# Tuning a minibinder against a DUF3806 domain-containing protein

The starting design is a 71-residue minibinder that rests mainly on its second, third and fourth helices against the target, a DUF3806 domain-containing protein from Streptosporangiaceae. All structures and binding effects here come from computer models, not measurements.

Target sequence: MIRINIEETTMGAKAQQDPPPSDAETAAHMRDLAELFVEHSRADGYSFDWDPAFIHHLDNYCTEFVAAKPSPEVTHSVILSAGAYLGEMIVRTCGWRWVYCTNEKAAAVESPDGVRGYPHNKVAKRIHEGTTHDLEAFFKYAATGEAPRGSAARVTKPSWWRRLRSRS

Starting design: MTDEEFFELLRRLGAPLPGEPAPPMKTFEEYFSNPRAMIRRLYVAFAHRSPRVLERIERLARRQLRRRGLE

The predicted pose of the binder on its target:
Amino acid sequence: MIRINIEETTMGAKAQQDPPPSDAETAAHMRDLAELFVEHSRADGYSFDWDPAFIHHLDNYCTEFVAAKPSPEVTHSVILSAGAYLGEMIVRTCGWRWVYCTNEKAAAVESPDGVRGYPHNKVAKRIHEGTTHDLEAFFKYAATGEAPRGSAARVTKPSWWRRLRSRS
Amino acid sequence: MTDEEFFELLRRLGAPLPGEPAPPMKTFEEYFSNPRAMIRRLYVAFAHRSPRVLERIERLARRQLRRRGLE
């Protein structure tokens, strides 16, 4: 009986688009992609871990990666894994959560206040557009996304990375 | 796991075998949009770096299979 379900699912997969992932599925995949980044970057001499003090090394990693003139396929794989690492650091350090955005067809990290960031998109811009897209600055902005004393800062809804996502 | 075992996971996802053309990259393609191509790209890029890297890629592939009801 179990084998019949597997075979039926395999046959049906050719005819159907995959359903969107749940937020829980998104988080599980993004955590594993982030761990993949930690592991594969060891071959480049990096020792990333989950202490946020290491975020500044991510900018160095991207600079060195671009200088090596990687293929588009390798570049896409780095964006997937490094973006997941950046997002997972925001989740662990700042208490944000992974969500799947069906309208954007993209994984995002979301603050308790509903502010969304797109860490893969930020890494992609860092790699393709250069050092003006500082990943440590993006992380620090996520870490200060709540202004407990200033109501004007708290009511400033769109973050600058949210506006960048809208333009991309 | 061996390369041959990983190629079987790719076949179950419906992914192109290594050596087949990857889709063109005009814009960043999000991880869930084409899981077969994403897993293949990760393998081609990183699998040779260490056995632990390959294990991480296998875990992602099996999550994608489970999400699709193929495992």

Binder F28, Y31, F32, M38 and L42 cover a largely nonpolar patch around target M30, L33, L36 and L80. Binder F46 and R49 sit by target H40, while helix 4 runs along an acidic stretch including target D32, E35 and E39. Every swap below is in the binder, and each variant is built from and compared with the best design so far.

## F28L, R41S, R49A, R63L

Binder F28 touches target H76, I79, L80 and H120, and R41 makes a backbone hydrogen bond with target S77. Binder R49 and R63 form salt bridges with target D44 and D32. What happens to binding in this variant?

It likely goes down. The binder shifts, L28 keeps only target I79 and H120, and S41 adds a hydrogen bond to target E73. Neutral A49 and L63 cannot form the salt bridges, which may explain the loss.

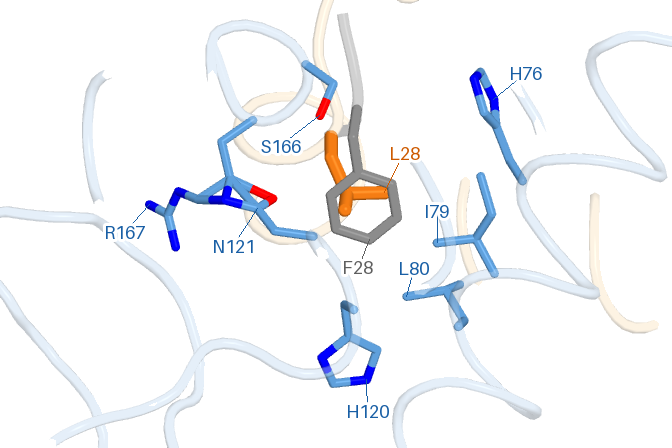
F28L near target H76, I79, L80 and H120, with the old side chain gray, the new one orange and target residues blue. These views use one predicted model apiece and draw its polar contacts as dashes; only those that persist from model to model count as bonds in the text.

## E29S, E30A, M38Y, F46M

Binder E29 grazes target H76 and L80, which M38 packs against. E30 meets target K105, A106 and A107, and F46 meets target H40, S77 and V78. Is this variant an upgrade or a downgrade?

Neither; it is predicted to be a sideways move, and is not kept. A30 loses contact, S29 reaches target K105, and Y38 retains target L80. M46 keeps the ring's partners and adds target L36, so a flexible nonpolar chain seems adequate there.

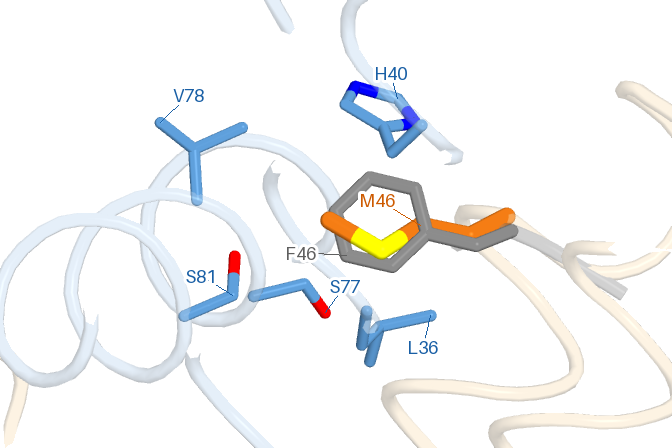
F46M among target L36, H40, S77 and V78.

## L42E, R56H, R59G, L70I

Binder L42 nestles among target L33, L36, S77 and L80. R56 touches target E35 and L36, R59 touches target D32, and L70 has no lasting contact. Up, down or flat: how does this variant affect binding?

Sharply down, by prediction, with no reliable placement on the target. Putting a glutamate among leucines is a plausible cause, and glycine may also loosen helix 4.

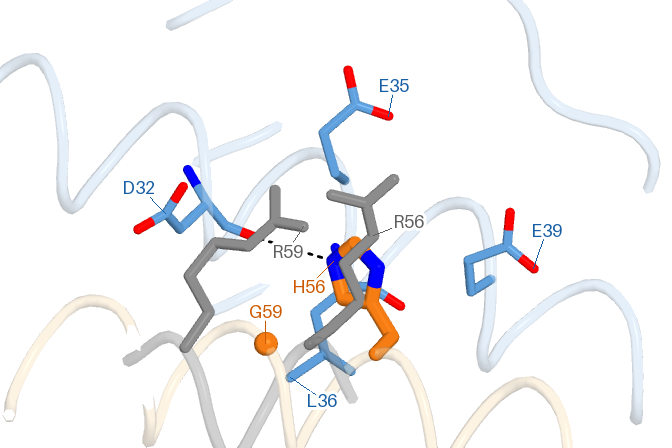
R56H and R59G beside target D32, E35, L36 and E39.

## Y31K, L60G, R63Y, R67K

Binder Y31 hydrogen-bonds to target H29 and covers M30, L33 and L80, while L60 touches target D32 and L33. R63 and R67 pair with target D32 and D18. Would you agree that this variant binds better than the best design so far?

Disagree; it is predicted to bind worse. The binder moves, K31 touches only target H76, and G60 touches nothing steadily. Y63 and K67 both engage target E25, which apparently cannot offset the lost nonpolar packing and D32 salt bridge.

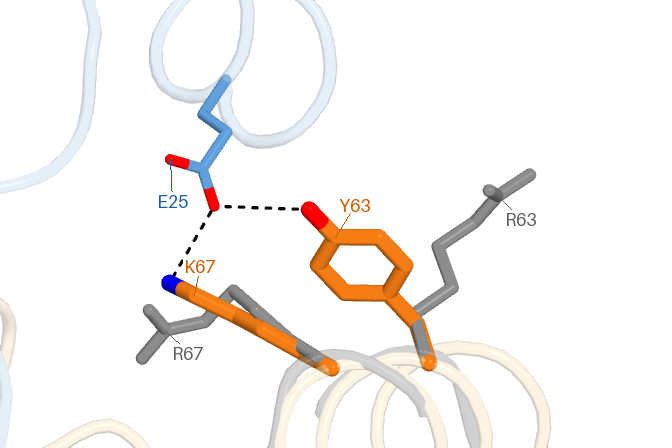
R67K and R63Y near target E25, with the old binder overlaid on the new pose.

## F28T, Y31M, Q64N, R67K

Binder F28 and Y31 flank target L80, Q64 touches target H29, and R67 pairs with target D18. How does this variant bind compared with the best design so far?

More weakly, the prediction says. T28 keeps only target H120, M31 only target L80, N64 loses contact, and K67 pairs with target E25. Removing both rings probably leaves the nonpolar patch poorly covered.

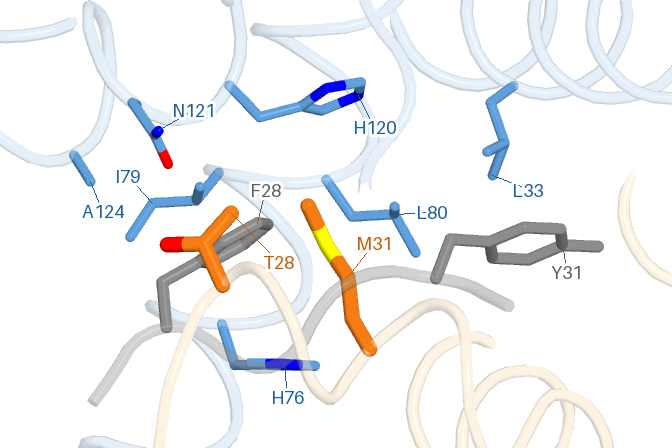
F28T and Y31M near target L33, H76, I79, L80 and H120.

## F28V, E29A, F46Y, L60K

Binder F28 and, lightly, E29 touch target H76 and L80. F46 lies against target H40, S77 and V78, and L60 against target D32 and L33. Which binds more tightly, this variant or the best design so far?

The best design so far, by a wide predicted margin. The variant finds no dependable pose. The added hydroxyl at 46 or charge at 60 may suit these packed sites poorly, but neither is tested alone.

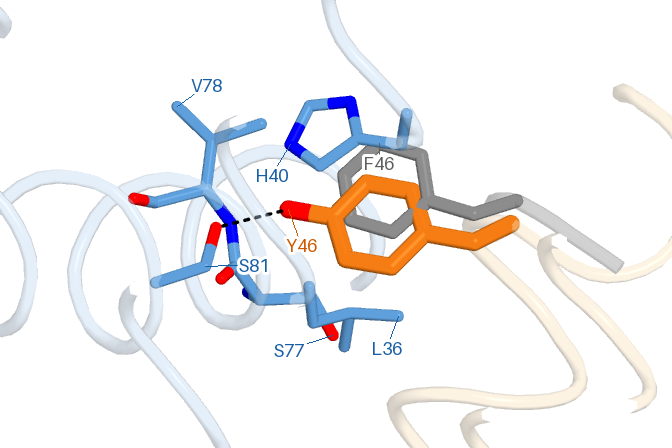
F46Y among target L36, H40, S77, V78 and S81.

## F32Y, A45Y, V53Y, L60Y

Binder F32 touches target P21, T26, H29, M30 and Y100. A45 meets target V74, V53 meets target E39 and H40, and L60 meets target D32 and L33. What do these tyrosines do to binding?

It likely falls steeply, and the model cannot place the binder with confidence. Large rings replacing compact side chains may crowd the interface.

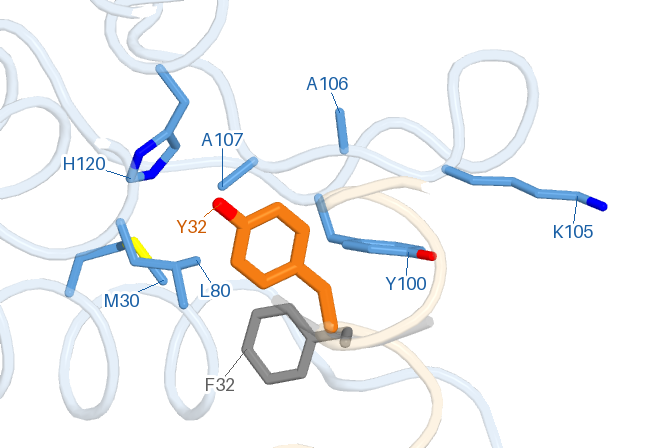
F32Y near target M30, L80, Y100 and A106.

## F28Q, R52Y, V53I, R59W

Binder F28 sits by target L80 and H120. R52 and V53 touch target E39, and R59 touches target D32. Is this an upgrade or a downgrade?

A large predicted downgrade. Q28 hydrogen-bonds to target H120 and I53 adds target L36, but Y52 only brushes E39 and W59 loses contact. Removing positive charges opposite the acidic stretch may be the cost.

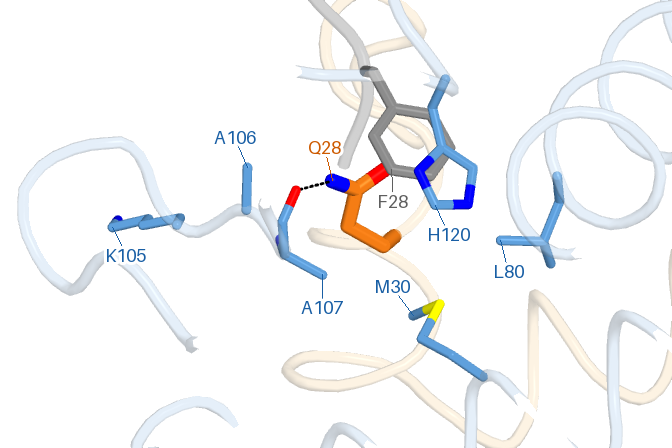
F28Q near target A106 and H120, with the old binder overlaid on the new pose.

## F28S, R41Y, V53A, R68I

Binder F28 packs by target L80 and H120, and R41 makes its backbone bond with target S77. V53 touches target E39 and H40, and R68 pairs with target D18. Does binding go up, go down or stay flat?

Flat, as modelled, so the starting design stays. S28, A53 and I68 only graze the target, while Y41 meets target E73. New contacts, such as binder F32 with target A106, may compensate. The ring at 28 appears dispensable in this combination.

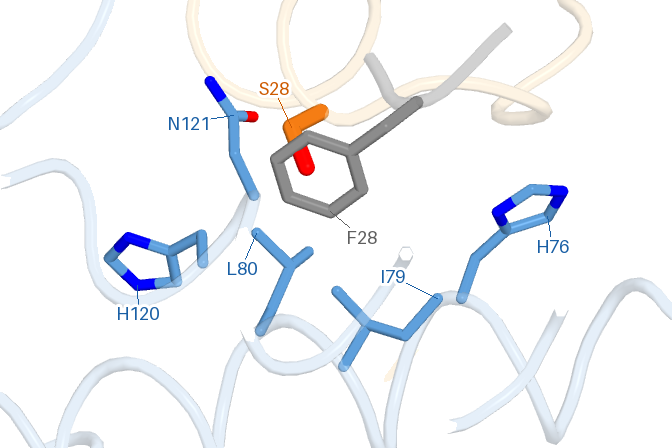
F28S near target H76, I79, L80, H120 and N121.

## M25P, R41A, R49S, R67N

Binder M25 touches target H76, R41 bonds through the backbone with target S77, and R49 and R67 pair with target D44 and D18. Suppose someone calls this variant the better binder: do you agree?

No; it is expected to bind worse. The pose slides and P25 only brushes target H76, though A41 keeps its bond. S49 grazes target A43 and N67 rests on target E25, so the missing salt bridges are a plausible cause.

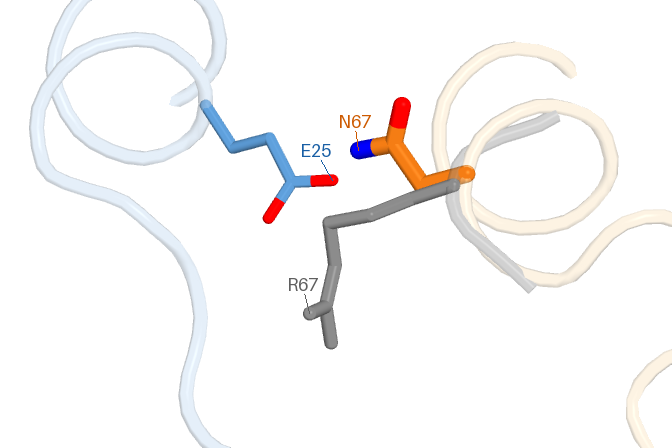
R67N beside target E25, with the old binder overlaid on the new pose.

## P35H, F46V, V53Y, R63M

Binder P35 grazes target D18, F46 and V53 both touch target H40, and R63 pairs with target D32. How does this variant's binding compare with that of the best design so far?

It is predicted to be far weaker, with no trustworthy pose. Valine may underfill the site at 46 while tyrosine crowds 53, and methionine cannot form the salt bridge.

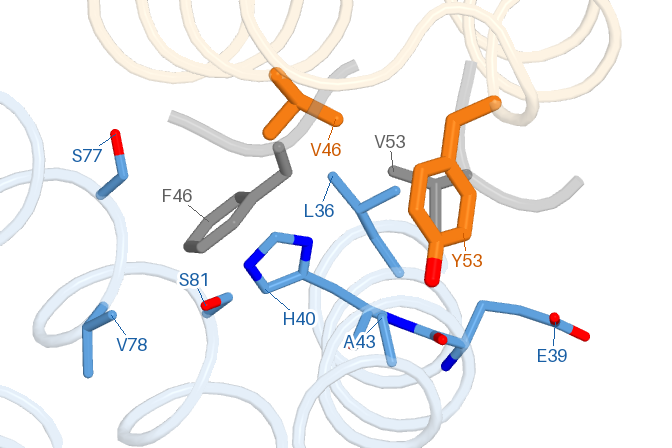
V53Y and F46V near target L36, E39, H40, S77 and V78.

## M25P, R49Q, L60I, Q64L

Binder M25 touches target H76, and R49 packs on target H40 and A43 while pairing with D44. L60 meets target D32 and L33, and Q64 meets target H29. Which binds more tightly, this variant or the best design so far?

Neither; they look equivalent in the model, and the swaps are dropped. In a shifted pose, P25 meets target N121, I60 adds target L36, and L64 keeps target H29. Q49 retains the packing without the salt bridge, and new contacts such as binder F7 with target W161 may make up the difference.

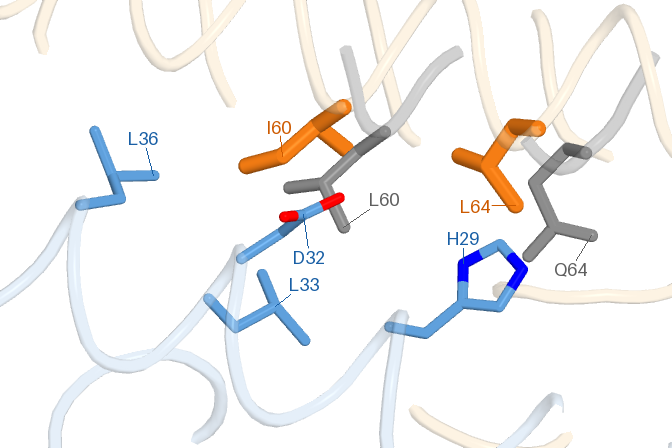
L60I and Q64L beside target H29, D32, L33 and L36.

## M38F, L42F, V53P, L70F

Binder M38 and L42 both touch target L80, V53 meets target E39 and H40, and L70 has no lasting contact. What happens to binding here?

It likely drops a long way. The binder docks differently, with F38 on target L33, S77 and L80, and F42 on target L36, F37, H40 and S81. Neither P53 nor F70 holds a contact. The rings may force the rearrangement, and proline may distort helix 4.

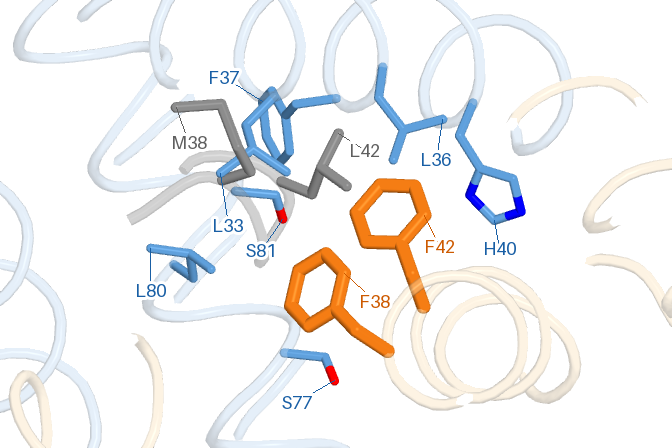
L42F and M38F near target L33, L36, F37, H40 and L80, with the old binder overlaid on the new pose.

## D3P, F6M, A15V, Q64E

Binder D3, F6 and A15 make no lasting target contact, and Q64 touches target H29. Is this variant an upgrade or a downgrade?

A predicted upgrade, and all its swaps are carried forward. P3, M6 and V15 still make no steady contact, and E64 lies near the like-charged target D18. Binder F28 gains target A124 and F32 gains target A106 and A107, while Y31 loses target H29. The swapped residues' own contacts do not explain the improvement.

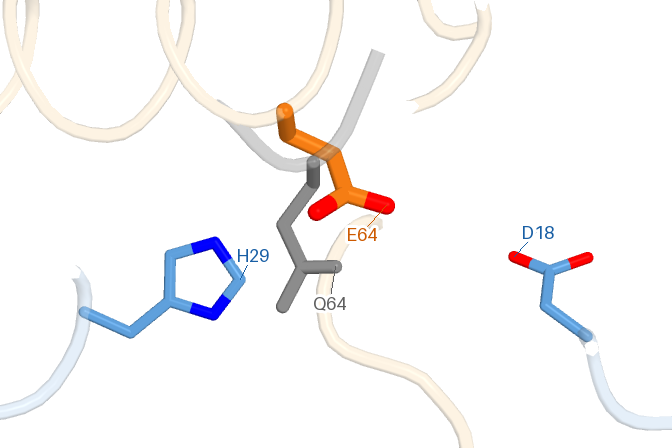
Q64E near target D18 and H29.

## S33V, R41A, R56I, R67K

In the best design so far, binder S33 grazes target Q16 and R41 grazes target E73 and S77. R56 lies along target E35, L36 and E39, and R67 rests on target E25. Up, down or flat?

Up, by prediction, and these swaps are kept too. V33 packs on target Y100, A41 brushes target S77, I56 adds target D32, and K67 pairs with target E25. Binder F32 also reaches Y100, and R59 pairs with target E35. Nonpolar packing at 33 and 56 may help. K67 and A41 also appear in variants predicted to be weaker, so neither guarantees a gain.

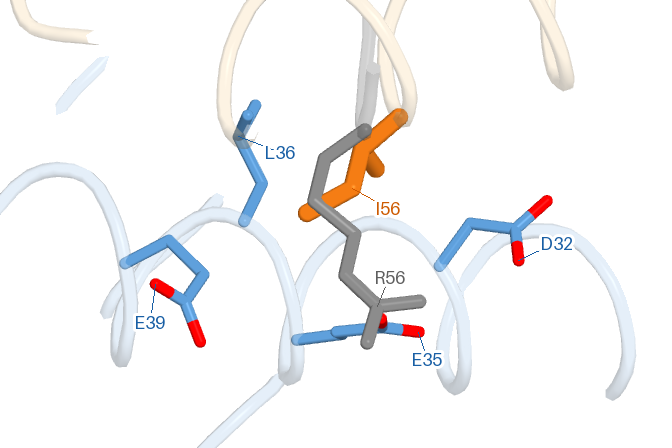
R56I against target D32, E35, L36 and E39.

## K26H, L42A, L60K, K67L

Binder K26 grazes target H76, and L42 packs on target L33, L36 and S77. L60 touches target D32, and K67 pairs with target E25. Agree or disagree: this variant beats the best design so far?

Disagree; its predicted binding is worse, so it is set aside. The pose shifts, H26 still grazes target H76, A42 makes only light contact, and L67 loses E25. K60 gains a salt bridge with target D32 and a hydrogen bond to target H29, apparently too little to repay those losses.

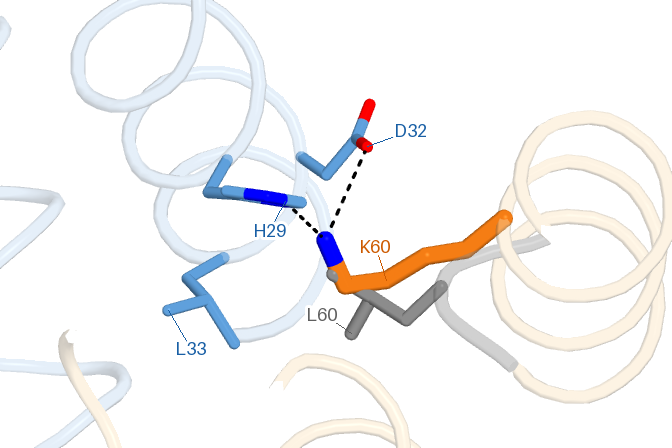
L60K near target H29, D32 and L33.

## P16Q, M25R, R49Y, R68K

Binder P16 has no lasting contact and M25 grazes target H76. R49 bonds to the backbone of target H40 and pairs with D44, while R68 pairs with target D18. How does this variant bind compared with the best design so far?

Much more weakly in the model, and it is not kept. The binder shifts, Q16 and R25 hold no contact, and K68 preserves its salt bridge. Y49 still packs on target H40 and A43 but offers D44 only a hydrogen bond. Its rigid ring may fit less well than a flexible chain, though the contacts do not explain so large a drop.

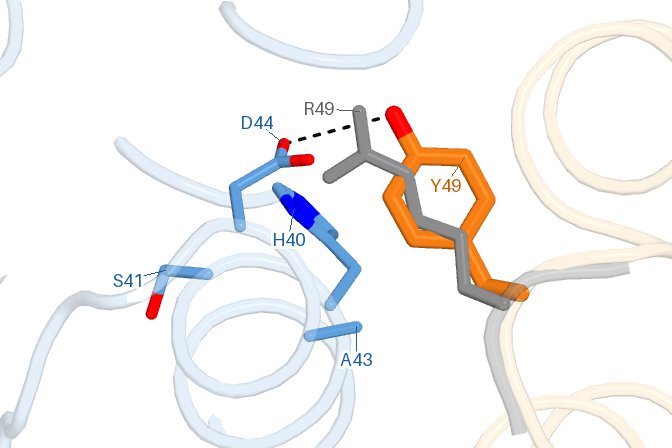
R49Y beside target H40, A43 and D44.

## What this target wants from a binder

The best design overall combines D3P, F6M, A15V and Q64E with S33V, R41A, R56I and R67K. It is predicted to bind far better than the start, with a confidently modelled interface.

Final design: MTPEEMFELLRRLGVPLPGEPAPPMKTFEEYFVNPRAMIRALYVAFAHRSPRVLEIIERLARRELRKRGLE

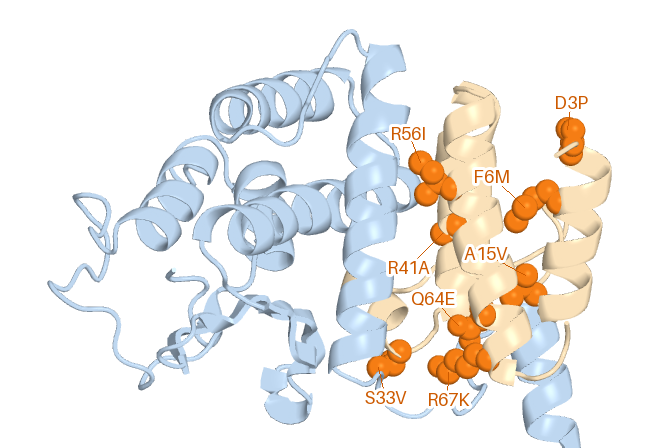
The whole final complex, with the target pale blue, the binder pale orange and side chains that differ from the start as orange spheres.

Because swaps come in groups, each position's preference is an inference. The predictions favor a nonpolar center, with binder Y31, F32 and M38 around target L80, V33 against target Y100, and leucine at 42 against target L33 and L36. Binder F28 adds packing but can be replaced in at least one combination. Position 46 suits phenylalanine or methionine, 53 a small side chain such as valine or alanine, 56 isoleucine, and 60 leucine or isoleucine.

Around that center, the predictions favor positive side chains facing the target's acids: binder R49 with target D44, R52 and R59 with target E35, R59 and R63 with target D32, and K67 with target E25. Binder R68 pairs with target D18 but seems less essential.

They disfavor charging, shrinking or enlarging position 42, putting tyrosine or proline at 53, introducing glycine into helix 4, and stripping several positive charges at once.